# Fitting a helical minibinder to a HIRAN domain

How does a binder grip a surface that mixes oily rings, negative charges and bare backbone? This site on a HIRAN domain-containing protein from Bacillota has all three. Covering nonpolar groups generally pays, but a polar group that is cut off from water needs a new partner, and here the two kinds lie side by side. Nothing here rests on binding measurements; all structures and effects are predicted.

Target sequence: MMKKVFITLTGTKYYFGDDFMEKGMKIRLEKEPDNEYDKEAIKVIYEGLGKVGYVANSSYTVIGEAMSAGRLYDKIGDIAYAKVVLVTQRGTICKKSLKNEAEKKPEEKNKDNI

Starting binder, 93 residues: QTVSEIAEELKADVRRKLNQPSPKILARLFNDTNVRLAPFMTEEAKAYFQGYAQILLKRVKEGKKKGPEALRKAHQQAMNRLLELISEIAAAN

The two are predicted to dock like this:
Amino acid sequence: MMKKVFITLTGTKYYFGDDFMEKGMKIRLEKEPDNEYDKEAIKVIYEGLGKVGYVANSSYTVIGEAMSAGRLYDKIGDIAYAKVVLVTQRGTICKKSLKNEAEKKPEEKNKDNI
Amino acid sequence: QTVSEIAEELKADVRRKLNQPSPKILARLFNDTNVRLAPFMTEEAKAYFQGYAQILLKRVKEGKKKGPEALRKAHQQAMNRLLELISEIAAAN
């Protein structure tokens, strides 16, 4: 059974901005463990543009009840996907489907949950 | 479809949008170009394209802040450079 969570795409002004973004766009989430400033960093990649921002990981950048990068980090693999829901002046809200923890795959036996 | 056919389609789309100065339009054209030409580029070429696209888009955004004439000029320069990049990728294949 899948749950849907919201995440916040932030930092877009340093890349391509958010003018090109529309509801339904598929984005790629990639863990960035070598990030010097945030070991929970999750970069956001869009098709041919490359990096377009990060998943928000602070109370100043997370919108509403969206899940921070730190809370998301151990619930996804190194590469995951989300979809754009709404572009706002404070950031872009995206949705991500997560598996319930009771549905762990057998082949993931060496990984702790989350 | 050959790289030359893809390049001509992309360039036609760029030319159709020359008179529509917009960071949004430019970003979408950069995205479409890289997606469609990706099979003909090395990973290094793709990274170069993405970095240069960010520079050109920044110039267009800066022009937009300065006013309509600066926006139009920066947009035209960015679109002309995009046409050149498409041609260079096609010629290399």

The target offers Y15 and F16 on a helix, a loop running from D19 to K23, and a stretch from Y46 to G50 that turns at E47 and G48. The binder meets them with its second and third helices. Each variant is made from, and compared with, the current lead, which at first is the starting binder.

## Around target G48 and F16

Q: Will N31->Y let the binder engage the target more strongly?

A: No, far less strongly, according to the prediction. Binder N31, on helix 2, rests against target Y46 and L49 and hydrogen bonds to E47 and the backbone of G48. With tyrosine there, the complex cannot be modelled reliably. The large ring probably does not fit where the compact amide does.

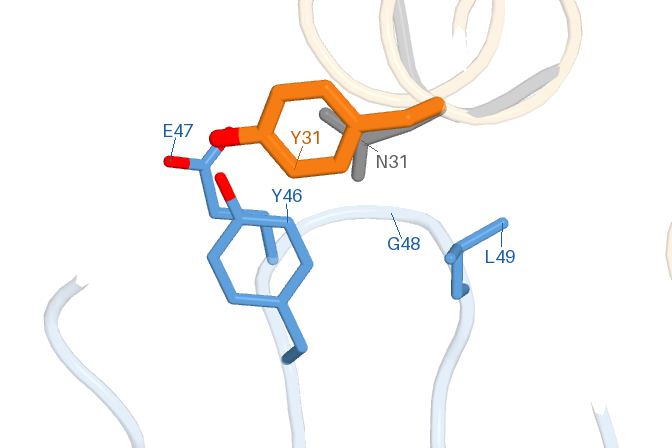
N31->Y laid onto the earlier design's pose, with the old side chain gray, the new one orange, and target Y46, E47, G48 and L49 blue. Only one of the repeated predictions is pictured each time, with dashes for its possible hydrogen bonds; a bond that most other predictions lack is treated as absent in the text.

Q: How about A53->S: good idea or bad idea for binding?

A: Bad idea; predicted binding drops. Binder A53, on helix 3, touches the ring of target F16, and serine does too. Since the contact survives, the cost may lie in its chemistry: a hydroxyl is a poorer neighbor for a nonpolar ring than a plain methyl group.

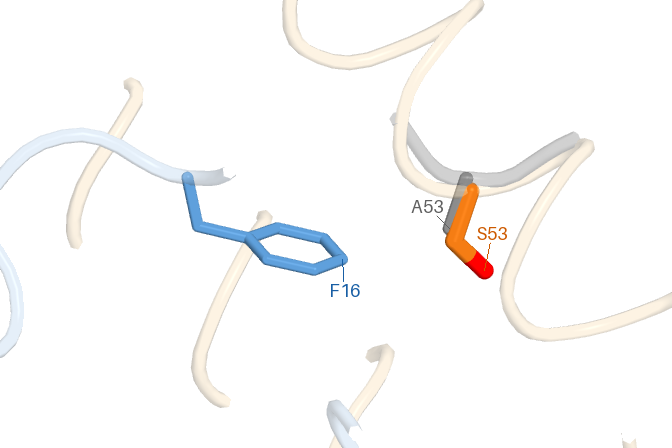
A53->S beside target F16.

Q: Would you keep the N34->A variant or drop it?

A: Keep it; predicted binding improves greatly, and this becomes the current lead. Binder N34, on helix 2, lies against target G48 and hydrogen bonds to its backbone. Alanine retains the contact without the bond, so the contacts alone do not explain the gain. Alanine favors a helix more than asparagine does, and the old bond may not have repaid the cost of stripping water from the amide.

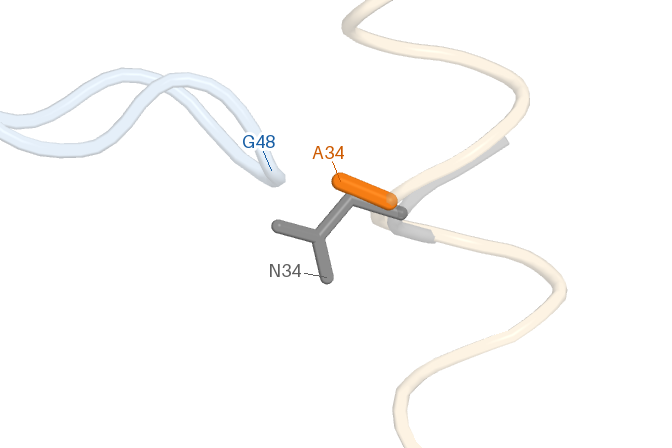
N34->A next to target G48.

Q: Any binding penalty from Q54->W?

A: Yes, a large predicted penalty. Binder Q54, on helix 3, leans on target Y15 and F16. Tryptophan touches both and adds a hydrogen bond to the Y15 backbone, while binder K24 reaches target F20 and binder K61 bonds to the target F16 backbone. However, binder N31 loses its bond to target E47 and its contact with L49, and binder A53 parts from target F16. The bulky indole seems to win its contacts at the expense of the wider fit.

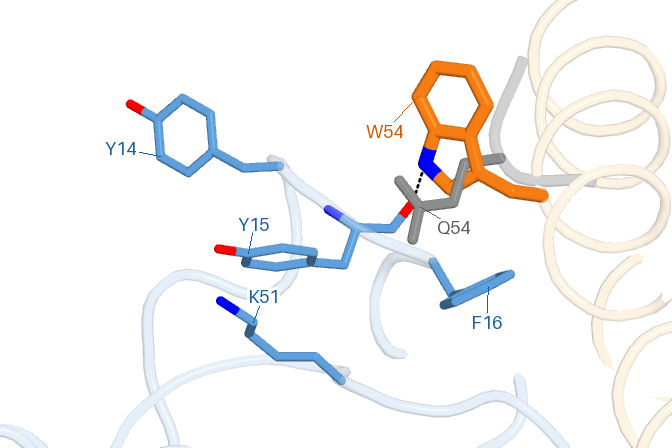
Q54->W among target Y14, Y15, F16 and K51.

## Helix 3 opposite target L49 and F16

Q: Does Q50->N do anything to binding at all?

A: Yes, it sharply weakens predicted binding. Binder Q50, on helix 3, hydrogen bonds to the backbone of target G48 and lies along L49. Asparagine carries the same amide on a chain one carbon shorter, and this variant has no dependable placement on the target. In this arrangement, reach appears to matter.

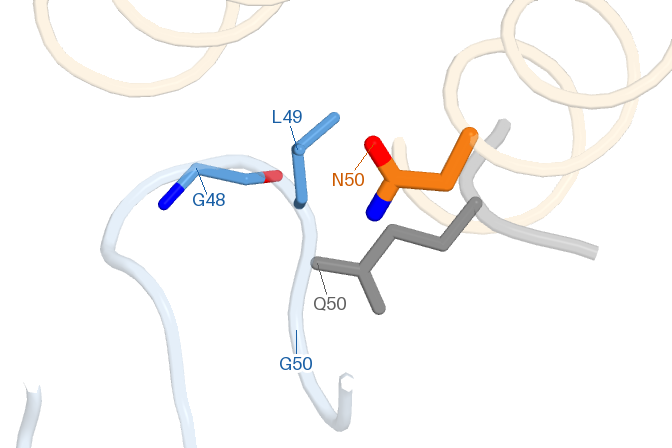
Q50->N with target G48, L49 and G50.

Q: Does the Q50->V variant hold on to the target more tightly?

A: Seemingly not; its modelled grip loosens a great deal. Valine touches target F16, but the bond to the G48 backbone and the contact with L49 are gone. Its short, branched side chain cannot hydrogen bond and is less at home in a helix, and the new nonpolar contact apparently does not compensate.

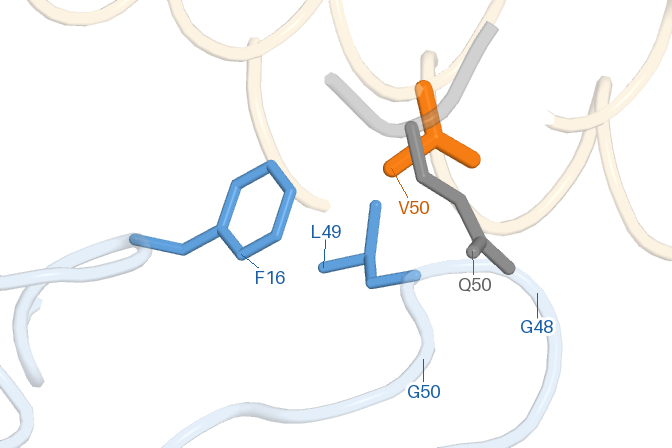
Q50->V with target F16, G48, L49 and G50.

Q: Will Q50->E let the binder engage the target more strongly?

A: No, it is expected to engage much less strongly, and how it would sit is uncertain. Glutamate matches glutamine in length, but it is charged and cannot donate a hydrogen bond to the backbone carbonyl of target G48. Together with asparagine and valine, it suggests that this lead needs a donor of the right length at binder position 50.

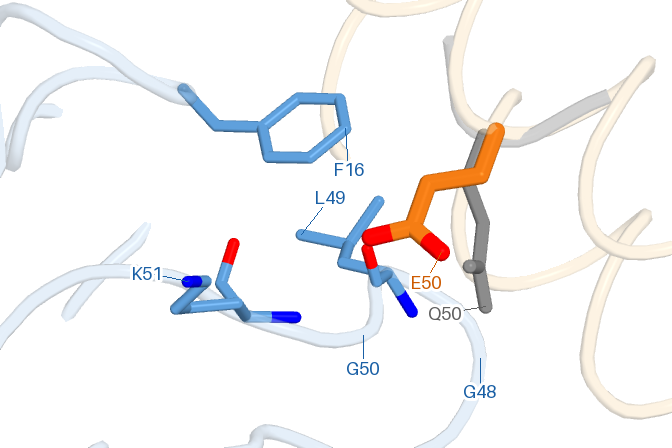
Q50->E laid onto the earlier design's pose, near target F16, G48, L49, G50 and K51.

Q: And K61->L: good idea or bad idea for binding?

A: Good idea; predicted affinity rises, and the current lead now carries N34->A + K61->L. Binder K61, farther along helix 3, only grazes target G17. Leucine settles against target F16, plausibly giving that ring better nonpolar cover.

The binder also shifts on the target. Its P23 and K24 now touch target F20, and K24 trades its packing against target D19 for a hydrogen bond to that residue's backbone. Binder N31 gives up its earlier bonds to target E47 and G48, and bonds to the E47 backbone instead. The gain may owe something to this rearrangement as well as to the leucine contact.

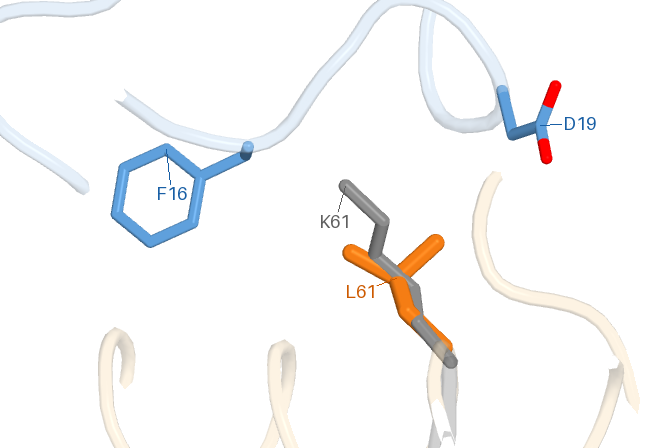
K61->L near target F16 and D19, with the old binder laid onto the new pose.

## Facing target E22 and the G48 turn

Q: Would you keep the R28->N variant or drop it?

A: Either way; computed binding hardly shifts, so the lead stays. Binder R28, on helix 2, forms a salt bridge with target E22. Asparagine loses it and merely brushes target Y46. The bridge may be worth little overall, as is common when water competes for both charges.

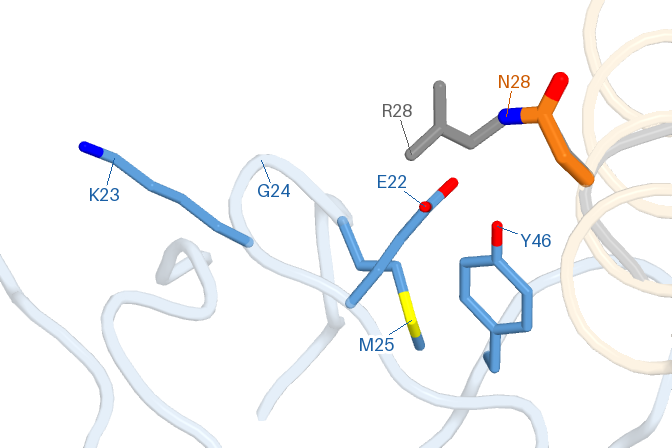
R28->N with target E22, K23, G24, M25 and Y46.

Q: Any binding penalty from Q50->E in the lead that carries L61?

A: None is predicted, and no bonus either. In the shifted pose, binder Q50 lies against target L49 and G50 and hydrogen bonds to the G50 backbone. Glutamate preserves all of this. The likely difference from its earlier failure is the partner: if the side chain now accepts a bond from a backbone NH, either an amide or a carboxylate can serve. The lead keeps glutamine.

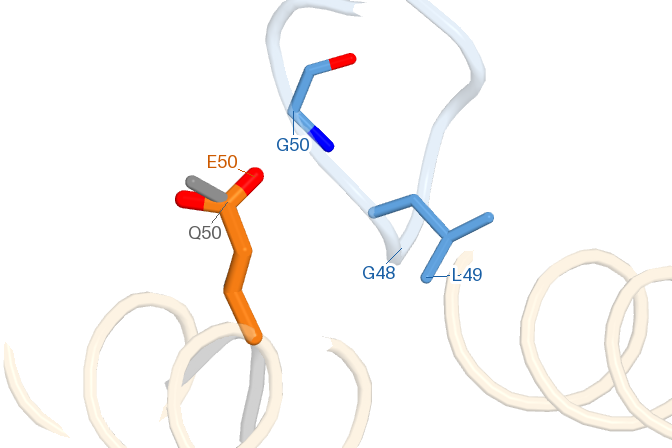
Q50->E beside target G48, L49 and G50.

Q: Does R28->L do anything to binding at all?

A: Not really; it is predicted to be neutral. Leucine exchanges the salt bridge to target E22 for a nonpolar contact with target M25. The interactions may be of similar value, or neither may contribute much.

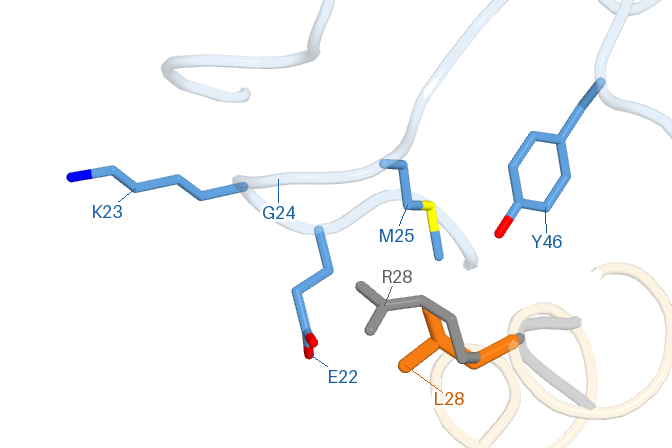
R28->L with target E22, K23, G24, M25 and Y46.

Q: Made from the current lead, does the A53->S variant hold on more tightly?

A: Seemingly not; its modelled grip stays similar. Binder A53 no longer sits on target F16 and only skims G48 and L49. Serine finds a hydrogen bond to the target G48 backbone. That partner may offset the cost of the hydroxyl, which would explain why a mutation that hurts the starting binder is harmless here.

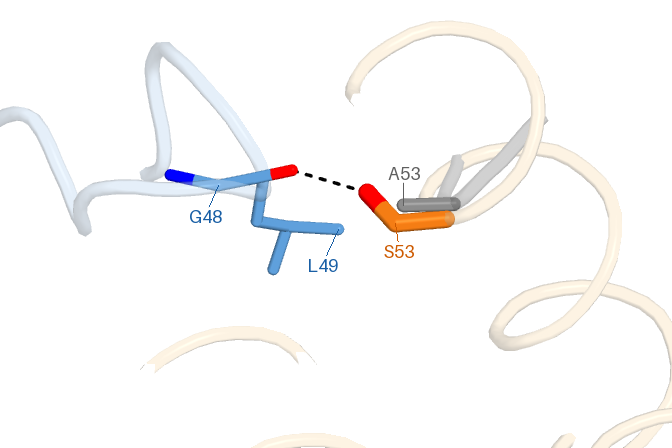
A53->S next to target G48 and L49.

Q: Will R28->Q let the binder engage the target more strongly?

A: No, about as strongly, by prediction. Glutamine gives up the salt bridge and makes only glancing contact with target E22 and Y46. With asparagine, leucine and glutamine all tolerated, the positive charge at binder position 28 looks dispensable.

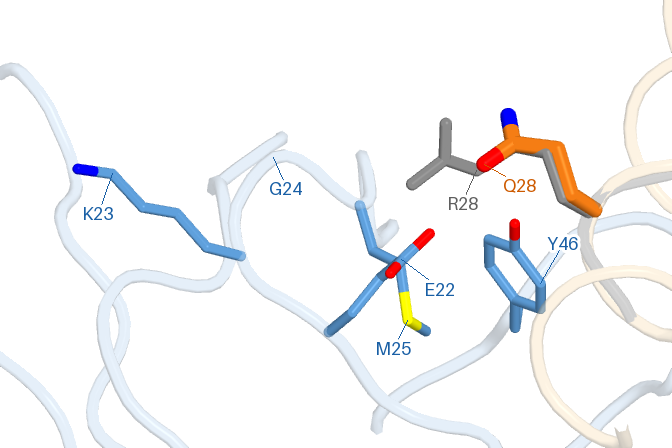
R28->Q with target E22, K23, G24, M25 and Y46.

## Across target F20 and L49

Q: Consider A27->Y: good idea or bad idea for binding?

A: Bad idea; predicted binding drops steeply. Binder A27, on helix 2, sits against target F20. Tyrosine touches both F20 and F16, but its neighbors pay: binder P23 leaves target F20, and binder K24 and N31 lose their bonds to the backbones of target D19 and E47, respectively. The ring probably acts as a wedge where a methyl group lets the helix come close.

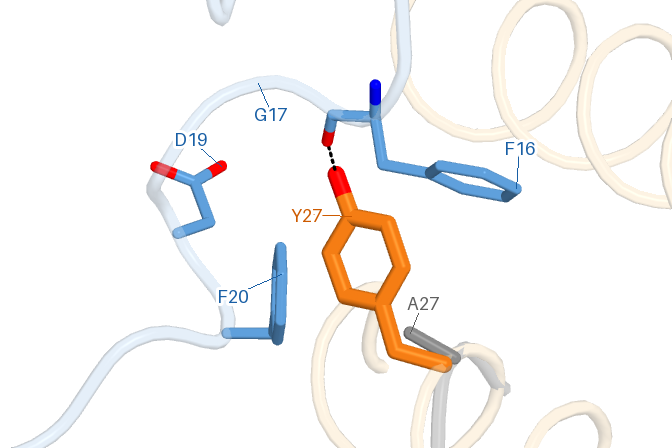
A27->Y near target F16, G17, D19 and F20, with the old binder laid onto the new pose.

Q: Would you keep the K24->M variant or drop it?

A: Either way; expected binding is about the same, and the lead keeps lysine. Binder K24, on helix 2, hydrogen bonds to the backbone of target D19 and stretches along F20 and E22. Methionine loses the bond, retains the packing and adds target M21. Both side chains are long and flexible, and the extra nonpolar contact may balance the missing bond.

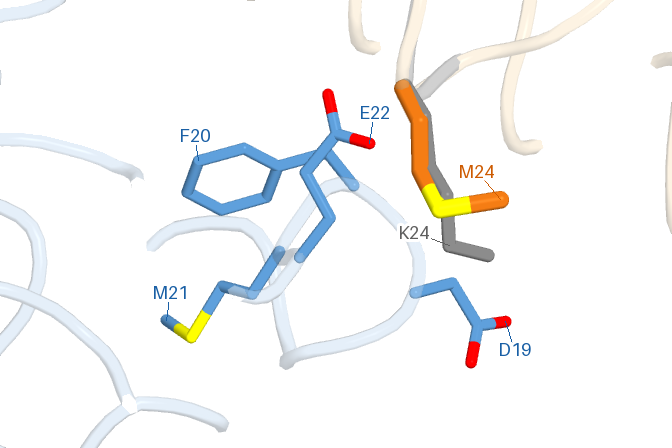
K24->M along target D19, F20, M21 and E22.

Q: Any binding penalty from F30->Y?

A: None in the prediction, nor any bonus. Binder F30, on helix 2, is only just within reach of target E47, G48 and L49. Tyrosine makes no consistent contact with the target, and binder Q50 stops packing against target G50. Position 30 seems too peripheral for an added hydroxyl to matter.

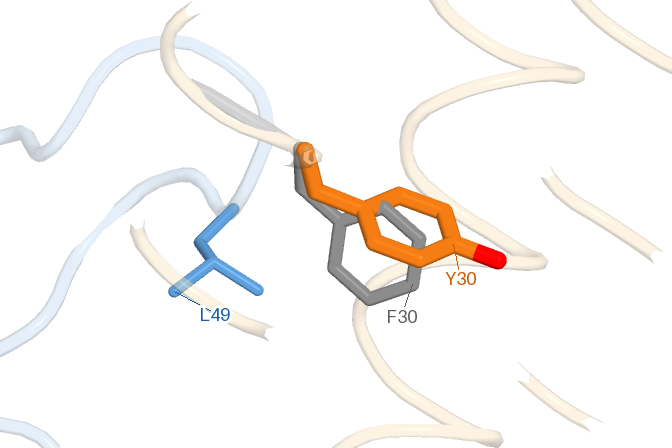
F30->Y near target L49.

Q: Does A53->L do anything to binding at all?

A: Not really; the computed effect is neutral. Where alanine scarcely reaches target G48 and L49, leucine rests on G48. There is evidently room for it, but glycine has no side chain to bury, which may be why the extra bulk earns nothing.

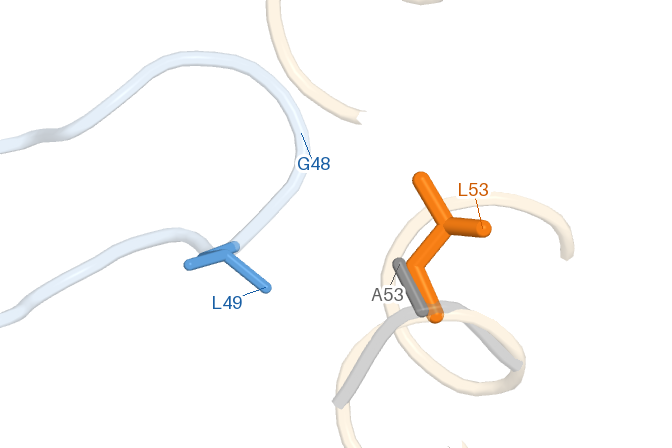
A53->L beside target G48 and L49.

Q: Does the Q50->D variant hold on to the target more tightly?

A: Seemingly not; its predicted grip is much the same. Aspartate loses both the hydrogen bond and the packing at target G50, stays on L49 and picks up G48. Binder F49 also comes to touch target G48. These contacts may compensate, or the lead with L61 may simply depend less on binder position 50 than the earlier lead does.

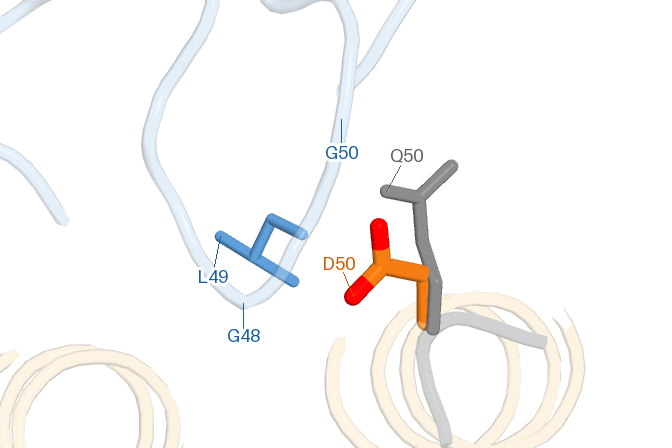
Q50->D with target G48, L49 and G50.

Q: Will A27->W let the binder engage the target more strongly?

A: No, it is predicted to engage far less strongly. The methyl group against target F20 becomes the largest side chain available, and no trustworthy bound arrangement emerges. As with tyrosine, the likeliest cause is lack of room between helix 2 and the target.

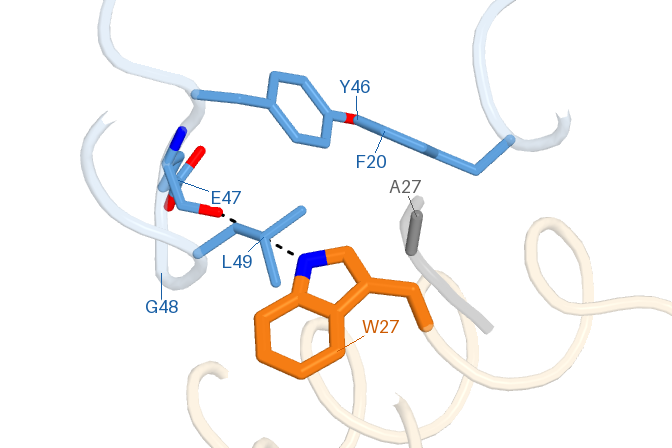
A27->W with target F20, Y46, E47, G48 and L49.

## The whole interface

The best design of the series carries N34->A + K61->L. It is predicted to bind far better than the starting binder, and its interface is modelled with confidence.

Final binder sequence: QTVSEIAEELKADVRRKLNQPSPKILARLFNDTAVRLAPFMTEEAKAYFQGYAQILLKRVLEGKKKGPEALRKAHQQAMNRLLELISEIAAAN

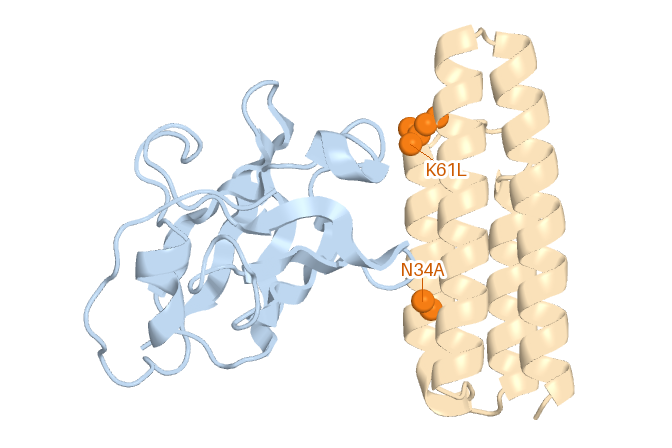
The final complex, with the target pale blue, the binder pale orange, and the side chains changed by N34->A + K61->L as orange spheres.

The predictions favor nonpolar cover for target F16, F20 and L49. On helix 3, binder L57 touches all three, while Q54, K58 and L61 gather around target F16, with leucine preferred to lysine at position 61. On helix 2, binder P23, K24 and A27 cover target F20.

They also favor compact side chains along helix 2: alanine at 27, asparagine at 31, and alanine over asparagine at 34. Hydrogen bonds to the target's backbone accompany this packing, from binder K24 to D19, N31 to E47, Q50 to G50 and Q54 to L49. Glutamine is the safest choice at binder position 50 because it suits both poses, whereas an acidic side chain is seen to be tolerated only with L61 present.

In the final pose, binder positions 24, 28, 30 and 53 accept the replacements tried, without predicted gain. The salt bridge from binder R28 to target E22 appears optional, and the one from binder K64 to target D19 is untested. Above all, the predictions argue against large aromatic rings at binder positions 27, 31 and 54, where added bulk seems to disturb more of the interface than it builds.